Fitting a nanobody to a MafI family immunity protein

How do you cover a surface that is partly oily and partly charged? This site, on a MafI family immunity protein from Pseudomonas sp. M47T1, mixes leucines, isoleucines and valines with polar side chains across helices and a terminal loop. A binder has to shelter the nonpolar groups from water without stranding the polar ones. Every structure and binding effect described here is a computational prediction, not a measurement.

The target sequence: MTVYDKIVLTFGRKFEGRLLPEILEGAMNYVGHGEARLAFEILCDHIAEHDVVITLAEYNEAIILAEEMGSNFEELPFVYIRKNLVVD

The starting nanobody, our first lead: QVQLVESGGGLVQAGGSLRLSCAASGYIDSILAMGWFRQAPGKEREGVAAMILEDDFTLYADSVKGRFTISRDKGKNTVYLQMDSLKPEDTATYYCAAIDIDLGFGDYAHWGQGTQVTVSS

The two are predicted to dock like this:
Amino acid sequence: MTVYDKIVLTFGRKFEGRLLPEILEGAMNYVGHGEARLAFEILCDHIAEHDVVITLAEYNEAIILAEEMGSNFEELPFVYIRKNLVVD
Amino acid sequence: QVQLVESGGGLVQAGGSLRLSCAASGYIDSILAMGWFRQAPGKEREGVAAMILEDDFTLYADSVKGRFTISRDKGKNTVYLQMDSLKPEDTATYYCAAIDIDLGFGDYAHWGQGTQVTVSS
Repeated sequence: MTVYDKIVLTFGRKFEGRLLPEILEGAMNYVGHGEARLAFEILCDHIAEHDVVITLAEYNEAIILAEEMGSNFEELPFVYIRKNLVVD
Repeated sequence: QVQLVESGGGLVQAGGSLRLSCAASGYIDSILAMGWFRQAPGKEREGVAAMILEDDFTLYADSVKGRFTISRDKGKNTVYLQMDSLKPEDTATYYCAAIDIDLGFGDYAHWGQGTQVTVSS
């Protein structure tokens, strides 16, 4: 298990109760297949699609993860995620 | 090393206004966002307003929407909190804080010393 495997799993657990368990587990199962970046990207898509309310700290954690794992920012739904931010 | 210095606090009548400033200095290229928190005696610290510095996107706590405005000076690394229509409930120590891409992993890694705001009735 790499450092990003643990980080993505930990990030994903924050959304228990904000995403349906089936949806969250579907994304997080990719971590166990060596696809932590894919798991993270799918999680971001679900956060946007389901209008999940997130904090600015969680948003910035997602920005940092995207940069560190080399995700393509233009293909991630950060503009949509921003619409449901709250102050911590 | 990032340093945040607040200023502009004071005593003001209910219905009045204050403008807080937060100057960021040091190794600031890594700062993603800046925000304001407040803490009244006996209460937990709460977020007030924040700005994502890349494009000046702003967000506010519900209790201050329409009364407070966060802004910044693009030529300086200074963030402001314009506080209008102040209420006694706004009495608190106000803290500036910053999110750093290199520290805190999304959480606020840098904090100022705080500035007191007191709103009298």

Numbering runs sequentially along each chain, with no antibody scheme. All swaps are in the binder, and residues belong to the binder unless marked as the target's.

Design 1. Problem: Up, down or flat: where does predicted binding go after A to Y at position 33, L to K at 59 and I to L at 99? Solution: Far down, with no reliable placement on the target. In the lead, A33 grazes target L56 and N60, I99 rests against both, and L59 lies along target L85, V86 and V87. Lysine's charge may suit that oily stretch poorly, but any of the swaps could be responsible.

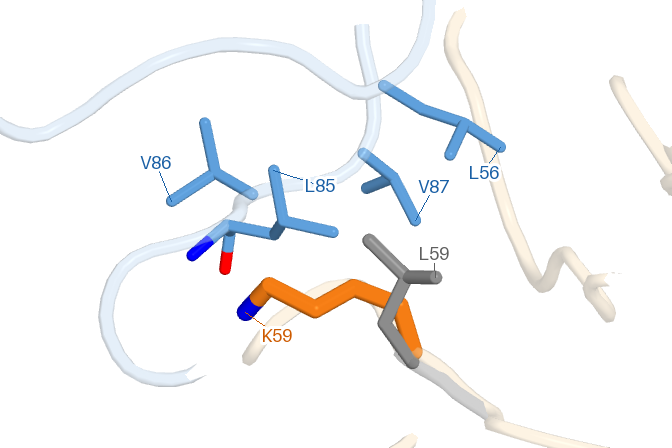
L to K at position 59, overlaid on the earlier pose near target L85, V86 and V87, with the old side chain gray, the new one orange and target residues blue. In every panel, a dashed line is a polar contact in that particular model; the text follows the consensus of the predictions, so the two can differ.

Design 2. Problem: With L to M at position 59, D to V at 100 and F to T at 105, does the nanobody gain or lose predicted affinity? Solution: It loses a great deal, and its position becomes uncertain. The lead's D100 has no lasting contact, while F105 covers target I7, E61, I64 and L65. Two nonpolar contact points change together, so the cause stays open.

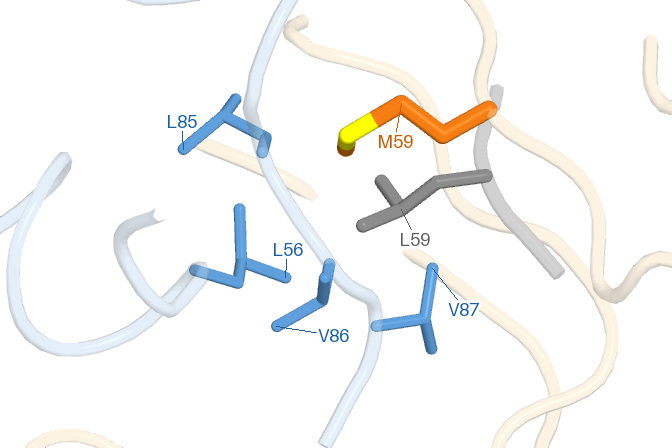
L to M at position 59, beside target L56, L85, V86 and V87.

Design 3. Problem: After L to G at position 32, L to M at 59 and F to L at 105, is the target predicted to be bound more or less avidly? Solution: Much less avidly, it seems, and no dependable complex emerges. Glycine removes the side chain that meets target I64. Methionine at 59 now appears in two setbacks, which makes it a suspect without isolating it.

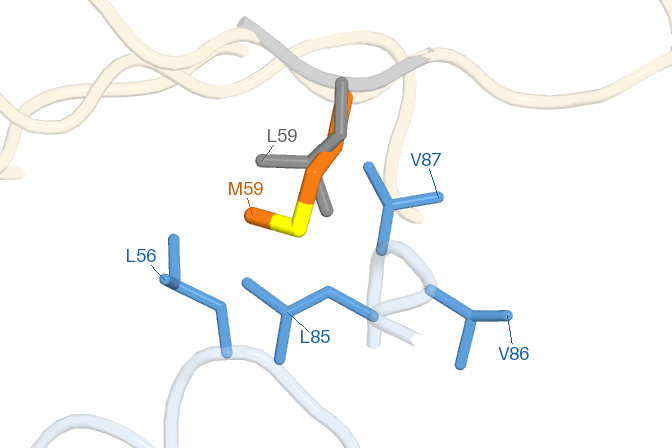
L to M at position 59, overlaid on the earlier pose near target L85, V86 and V87.

Design 4. Problem: What do A to W at position 50, F to R at 105 and Y to F at 108 do to modelled binding? Solution: It becomes far weaker, with no clear docking arrangement. A50 and Y108 both skim target L56 in the lead. Tryptophan may be too large for alanine's space, and arginine brings charge to a mostly oily patch.

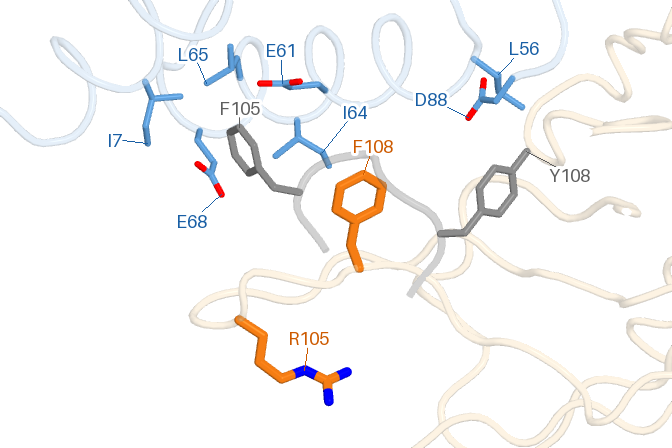
F to R at position 105 and Y to F at 108, overlaid on the earlier pose near target L56, E61 and I64.

Design 5. Problem: Is the nanobody predicted to bind worse than the current lead after I to W at position 52, F to Y at 105 and D to L at 107? Solution: Yes, far worse, and it cannot be placed with confidence. The lead's I52 nestles against target L56 and Y59, while D107 only brushes target A57. The bulkier replacements may crowd these spots.

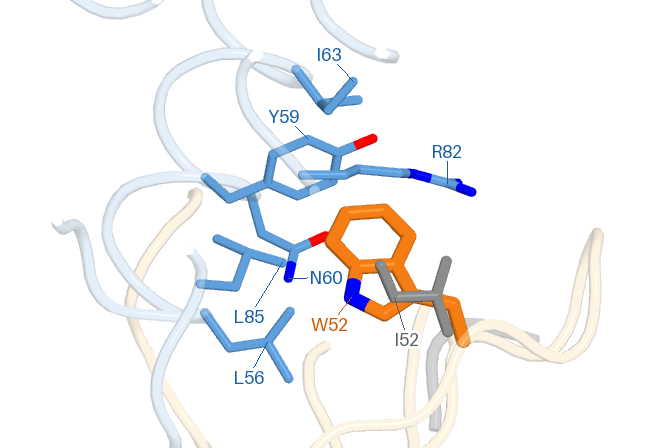
I to W at position 52, overlaid on the earlier pose near target L56, Y59 and R82.

Design 6. Problem: A colleague expects L to S at position 32, I to V at 99 and F to T at 105 to weaken binding; do you agree? Solution: Predicted binding is in fact comparable, and the lead stays. S32 lets go of target I64, V99 just reaches target N60, and T105 keeps only a light touch on target I64. The contacts do not explain this tolerance, but the large ring at 105 appears dispensable.

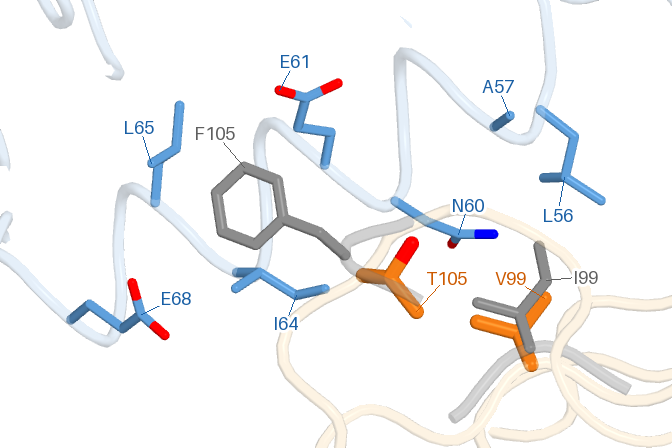
F to T at position 105 and I to V at 99, near target L56, N60 and I64.

Design 7. Problem: Does predicted binding rise, fall or hold after L to I at position 32, E to Q at 54 and Y to D at 108? Solution: It falls, and the pose is in doubt. Glutamine lacks the charge for E54's salt bridge to target R82, and aspartate puts a charge where tyrosine skims oily target L56. Either could contribute, as could the reshaped side chain beside target I64.

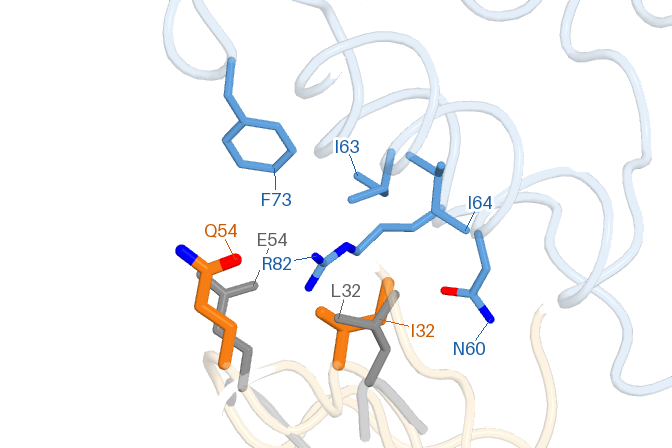
L to I at position 32 and E to Q at 54, near target N60, I64 and R82.

Design 8. Problem: Do L to N at position 32, I to M at 99 and D to G at 107 bring a gain or a loss in predicted affinity? Solution: A large gain, and this becomes the current lead. N32 trades nonpolar contact with target I64 for a hydrogen bond to target N60. Flexible M99 keeps target L56 and N60 and adds target A57, which G107 still brushes. Pairing two amides beside a broader nonpolar contact plausibly helps, though no single swap can claim the credit.

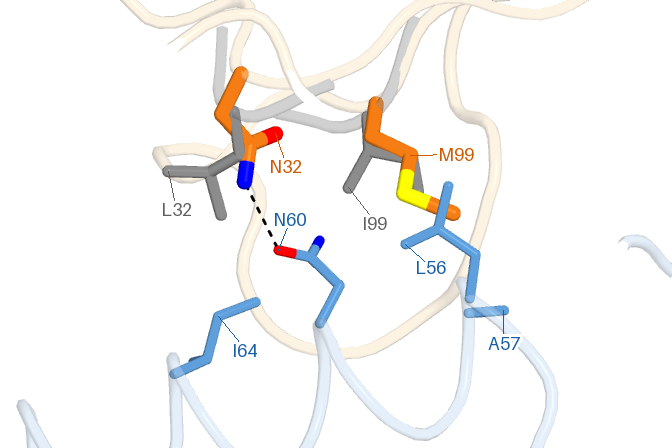
I to M at position 99 and L to N at 32, near target L56, A57 and N60.

Design 9. Problem: After T to P at position 58, G to P at 107 and A to D at 109, is modelled binding more or less avid? Solution: Far less avid. The contacts offer no explanation: positions 58 and 109 still have no lasting partner, and P107 grazes target A57 as glycine does. Proline restricts the backbone, so strain is one possibility.

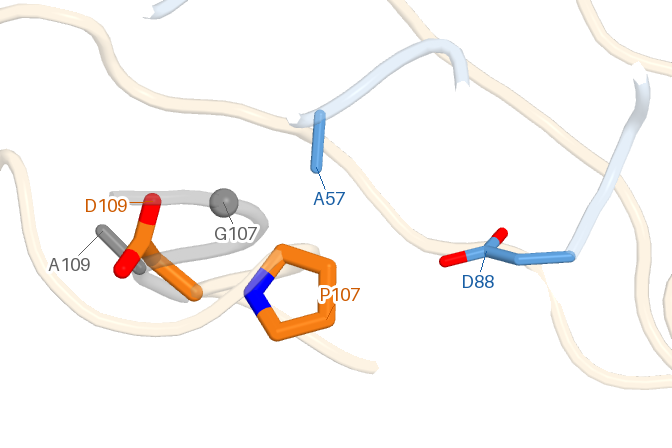
G to P at position 107 and A to D at 109, with target A57 and D88.

Design 10. Problem: What follows for predicted binding from I to E at position 52, D to Q at 55 and G to F at 107? Solution: It weakens sharply, leaving no trustworthy pose. Glutamate brings charge to isoleucine's place against target L56 and Y59, glutamine cannot keep D55's salt bridge to target R82, and phenylalanine adds bulk by target A57. Each is a plausible cost.

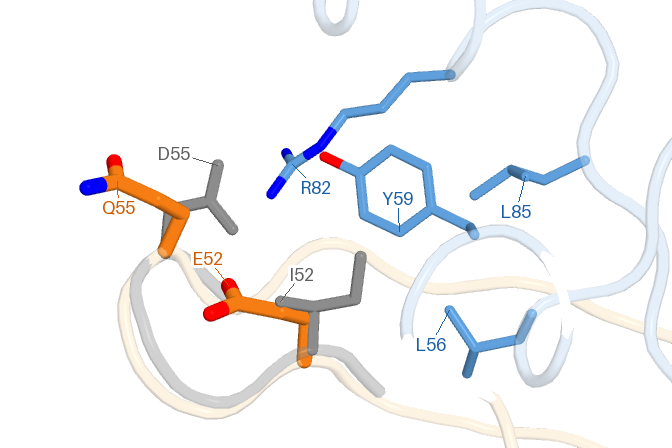
I to E at position 52 and D to Q at 55, overlaid on the earlier pose near target L56, Y59 and R82.

Design 11. Problem: Do F to Y at position 57, M to F at 99 and I to V at 101 make a worse predicted binder than the current lead? Solution: Yes, much worse. Yet Y57 stays against target R82 and adds a hydrogen bond to its backbone, F99 keeps target L56 and A57, and V101 reaches target N60 and E61 as well as I64. The nanobody also shifts, perhaps to accommodate the rigid ring at 99, so the new contacts may belong to a poorer overall fit.

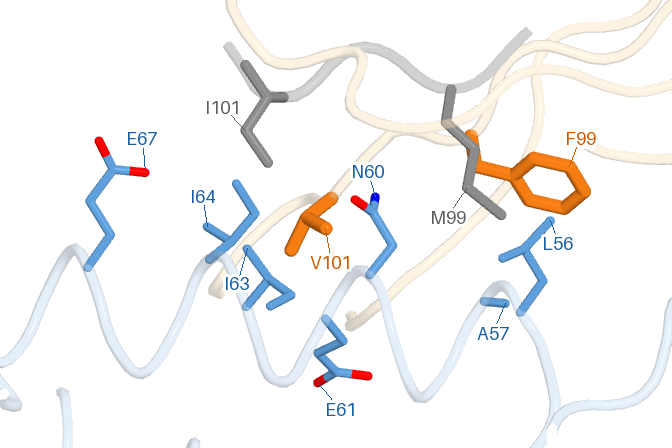
M to F at position 99 and I to V at 101, near target L56, N60 and I64.

Design 12. Problem: Would a colleague be justified in expecting poorer binding from D to E at position 55, F to H at 105 and Y to F at 108? Solution: Yes, the prediction is far poorer, with no settled placement. In the current lead, F105 and Y108 only skim target I64 and L56, respectively. Glutamate keeps D55's charge but lengthens its reach, so the salt bridge to target R82 may depend on geometry too.

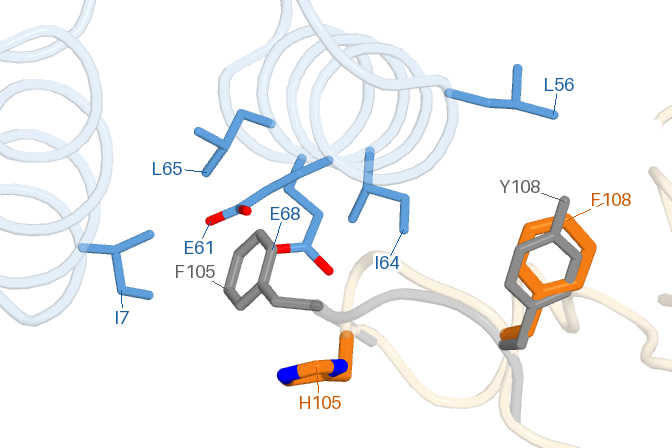
F to H at position 105 and Y to F at 108, overlaid on the earlier pose near target L56, I64 and L65.

Design 13. Problem: Up, down or flat for computed binding after N to W at position 32, L to F at 59 and F to H at 105? Solution: Far down. W32 spreads over target L56, Y59, N60 and I63, F59 extends from target L56 and L85 to V86 and V87, and H105 loses touch with the target. The hydrogen bond from N32 to target N60 is gone, and it may be worth more than the added coverage.

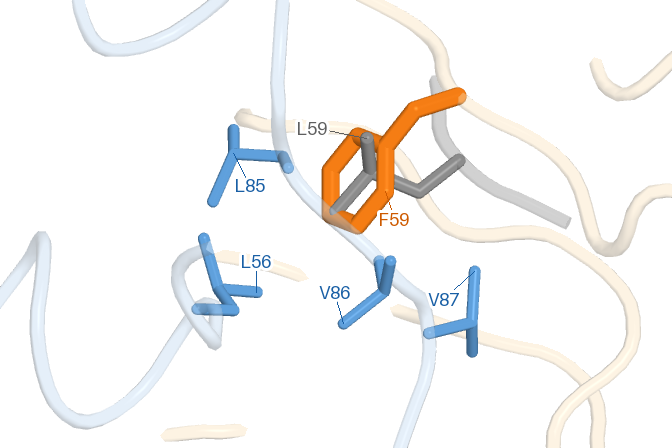
L to F at position 59, beside target L56, L85, V86 and V87.

Design 14. Problem: Is affinity predicted to be gained or lost with E to D at position 54, T to P at 58 and G to P at 107? Solution: Lost, by a wide margin. D54 forms a salt bridge with target R82, which the current lead's E54 only grazes, and contacts at the other two positions are unchanged. The proline pair shared with design 9 is the likelier cause.

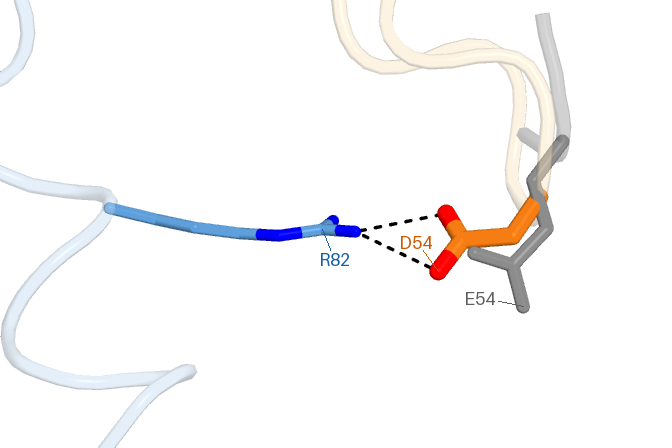
E to D at position 54, with target R82.

Design 15. Problem: After I to N at position 52, F to V at 57 and G to D at 107, should we expect more or less avid binding? Solution: Much less, by prediction, and the complex is poorly defined. Asparagine offers little nonpolar surface to target L56 and Y59, and valine removes the ring lying against target R82. D107 restores a starting residue, so suspicion falls more on the other two swaps.

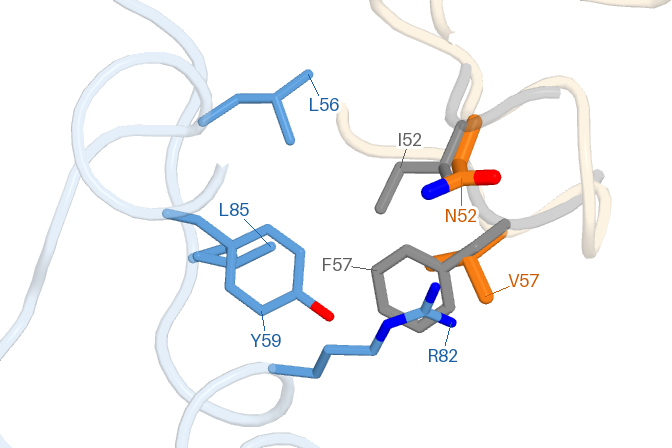
I to N at position 52 and F to V at 57, overlaid on the earlier pose near target L56, Y59 and R82.

Design 16. Problem: How does modelled binding respond to I to N at position 101, G to L at 104 and F to N at 105? Solution: It becomes stronger, and this design takes over as the current lead. N101 merely grazes target I64, where isoleucine fits closely, and L104 and N105 lose their predecessors' light contact with it. The gains are next door: D100 makes a backbone hydrogen bond to target N60, and L103 settles against target I7 and E61. The swaps seem to reshape the CDR3 loop so that their neighbours fit better.

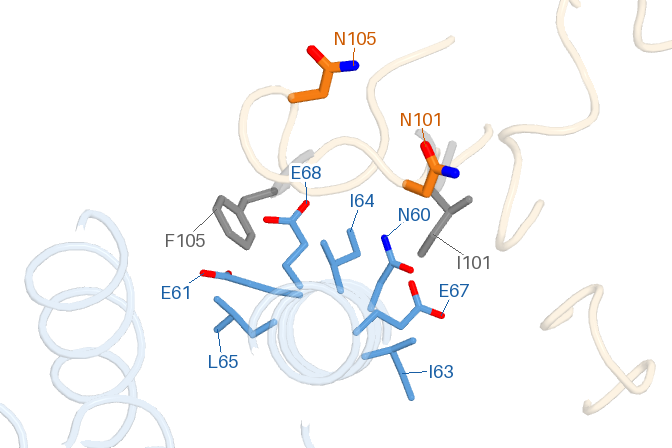
I to N at position 101 and F to N at 105, near target N60, E61 and I64.

Design 17. Problem: Is predicted binding worse than the current lead's after N to Q at position 32, D to N at 55 and G to L at 107? Solution: Yes, far worse, with no convincing pose. The longer amide may overshoot N32's hydrogen bond to target N60, neutral asparagine gives up the salt bridge to target R82, and leucine may crowd target A57.

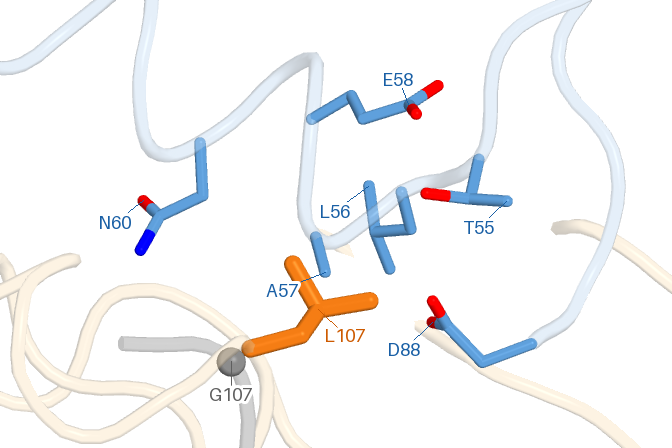
G to L at position 107, overlaid on the earlier pose near target L56, A57 and E58.

Design 18. Problem: My colleague suspects that D to F at position 29, N to I at 101 and L to G at 104 weaken binding; what is your opinion? Solution: The prediction agrees: binding is weaker. Position 29 has no lasting contact either way. I101 and G104 regain target I64, but D100's bond to target N60 and L103's contacts with target I7 and E61 vanish. Since N105 remains, N101, L104 or both probably support the favorable loop shape.

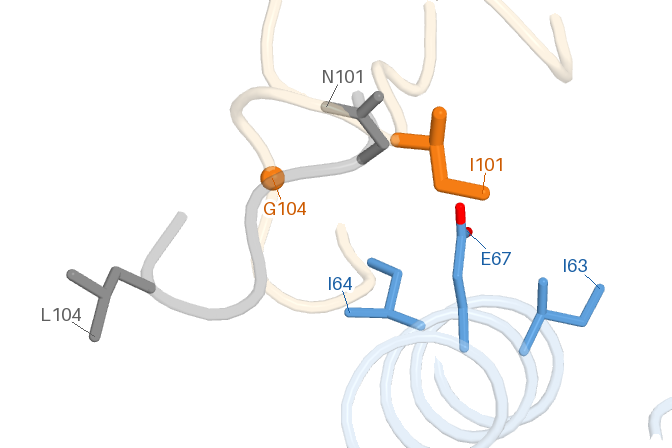
N to I at position 101 and L to G at 104, near target I63, I64 and E67.

Design 19. Problem: Which way does predicted binding move after N to Q at position 32, L to W at 59 and D to N at 100? Solution: Steeply down, and the placement is unreliable. N32 and D100 both supply hydrogen bonds to target N60 in the current lead, and these may be disturbed. Tryptophan may also overfill leucine's place by target L56 and L85.

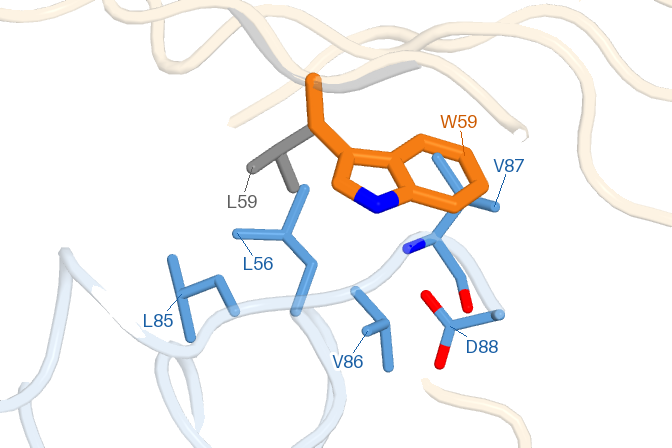
L to W at position 59, overlaid on the earlier pose near target L56, L85 and V87.

The best overall is design 16, which also carries the swaps of design 8. It has a confidently modelled interface and is predicted to bind far better than the start.

The final sequence: QVQLVESGGGLVQAGGSLRLSCAASGYIDSINAMGWFRQAPGKEREGVAAMILEDDFTLYADSVKGRFTISRDKGKNTVYLQMDSLKPEDTATYYCAAMDNDLLNGGYAHWGQGTQVTVSS

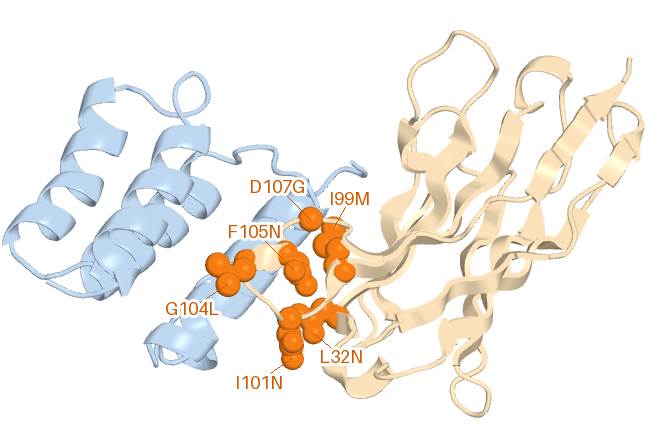
The whole final complex, with the target pale blue, the binder pale orange and side chains that differ from the start as orange spheres.

What does this target want? The predictions favor hydrogen bonds to target N60, from a short amide at binder position 32 and through a backbone bond at D100. Around target L56 they favor medium-sized nonpolar side chains: I52, which also meets target Y59, L59, which reaches target L85, and M99, which reaches target A57. Target R82 takes the acids E54 and D55 and the ring of F57, while F37 and Y108 rest against target D88. The patch of target I7, E61, I64 and L65 is covered by L103, apparently positioned by a loop containing N101 and L104.

Because the swaps come in groups, the cautions are inferences. The predictions discourage large rings at 32, 52, 59 and 99, polar residues at 52, replacing D55, and pairing prolines at 58 and 107. They favor keeping glycine at 107, and preserving a well-matched fit over simply adding contacts.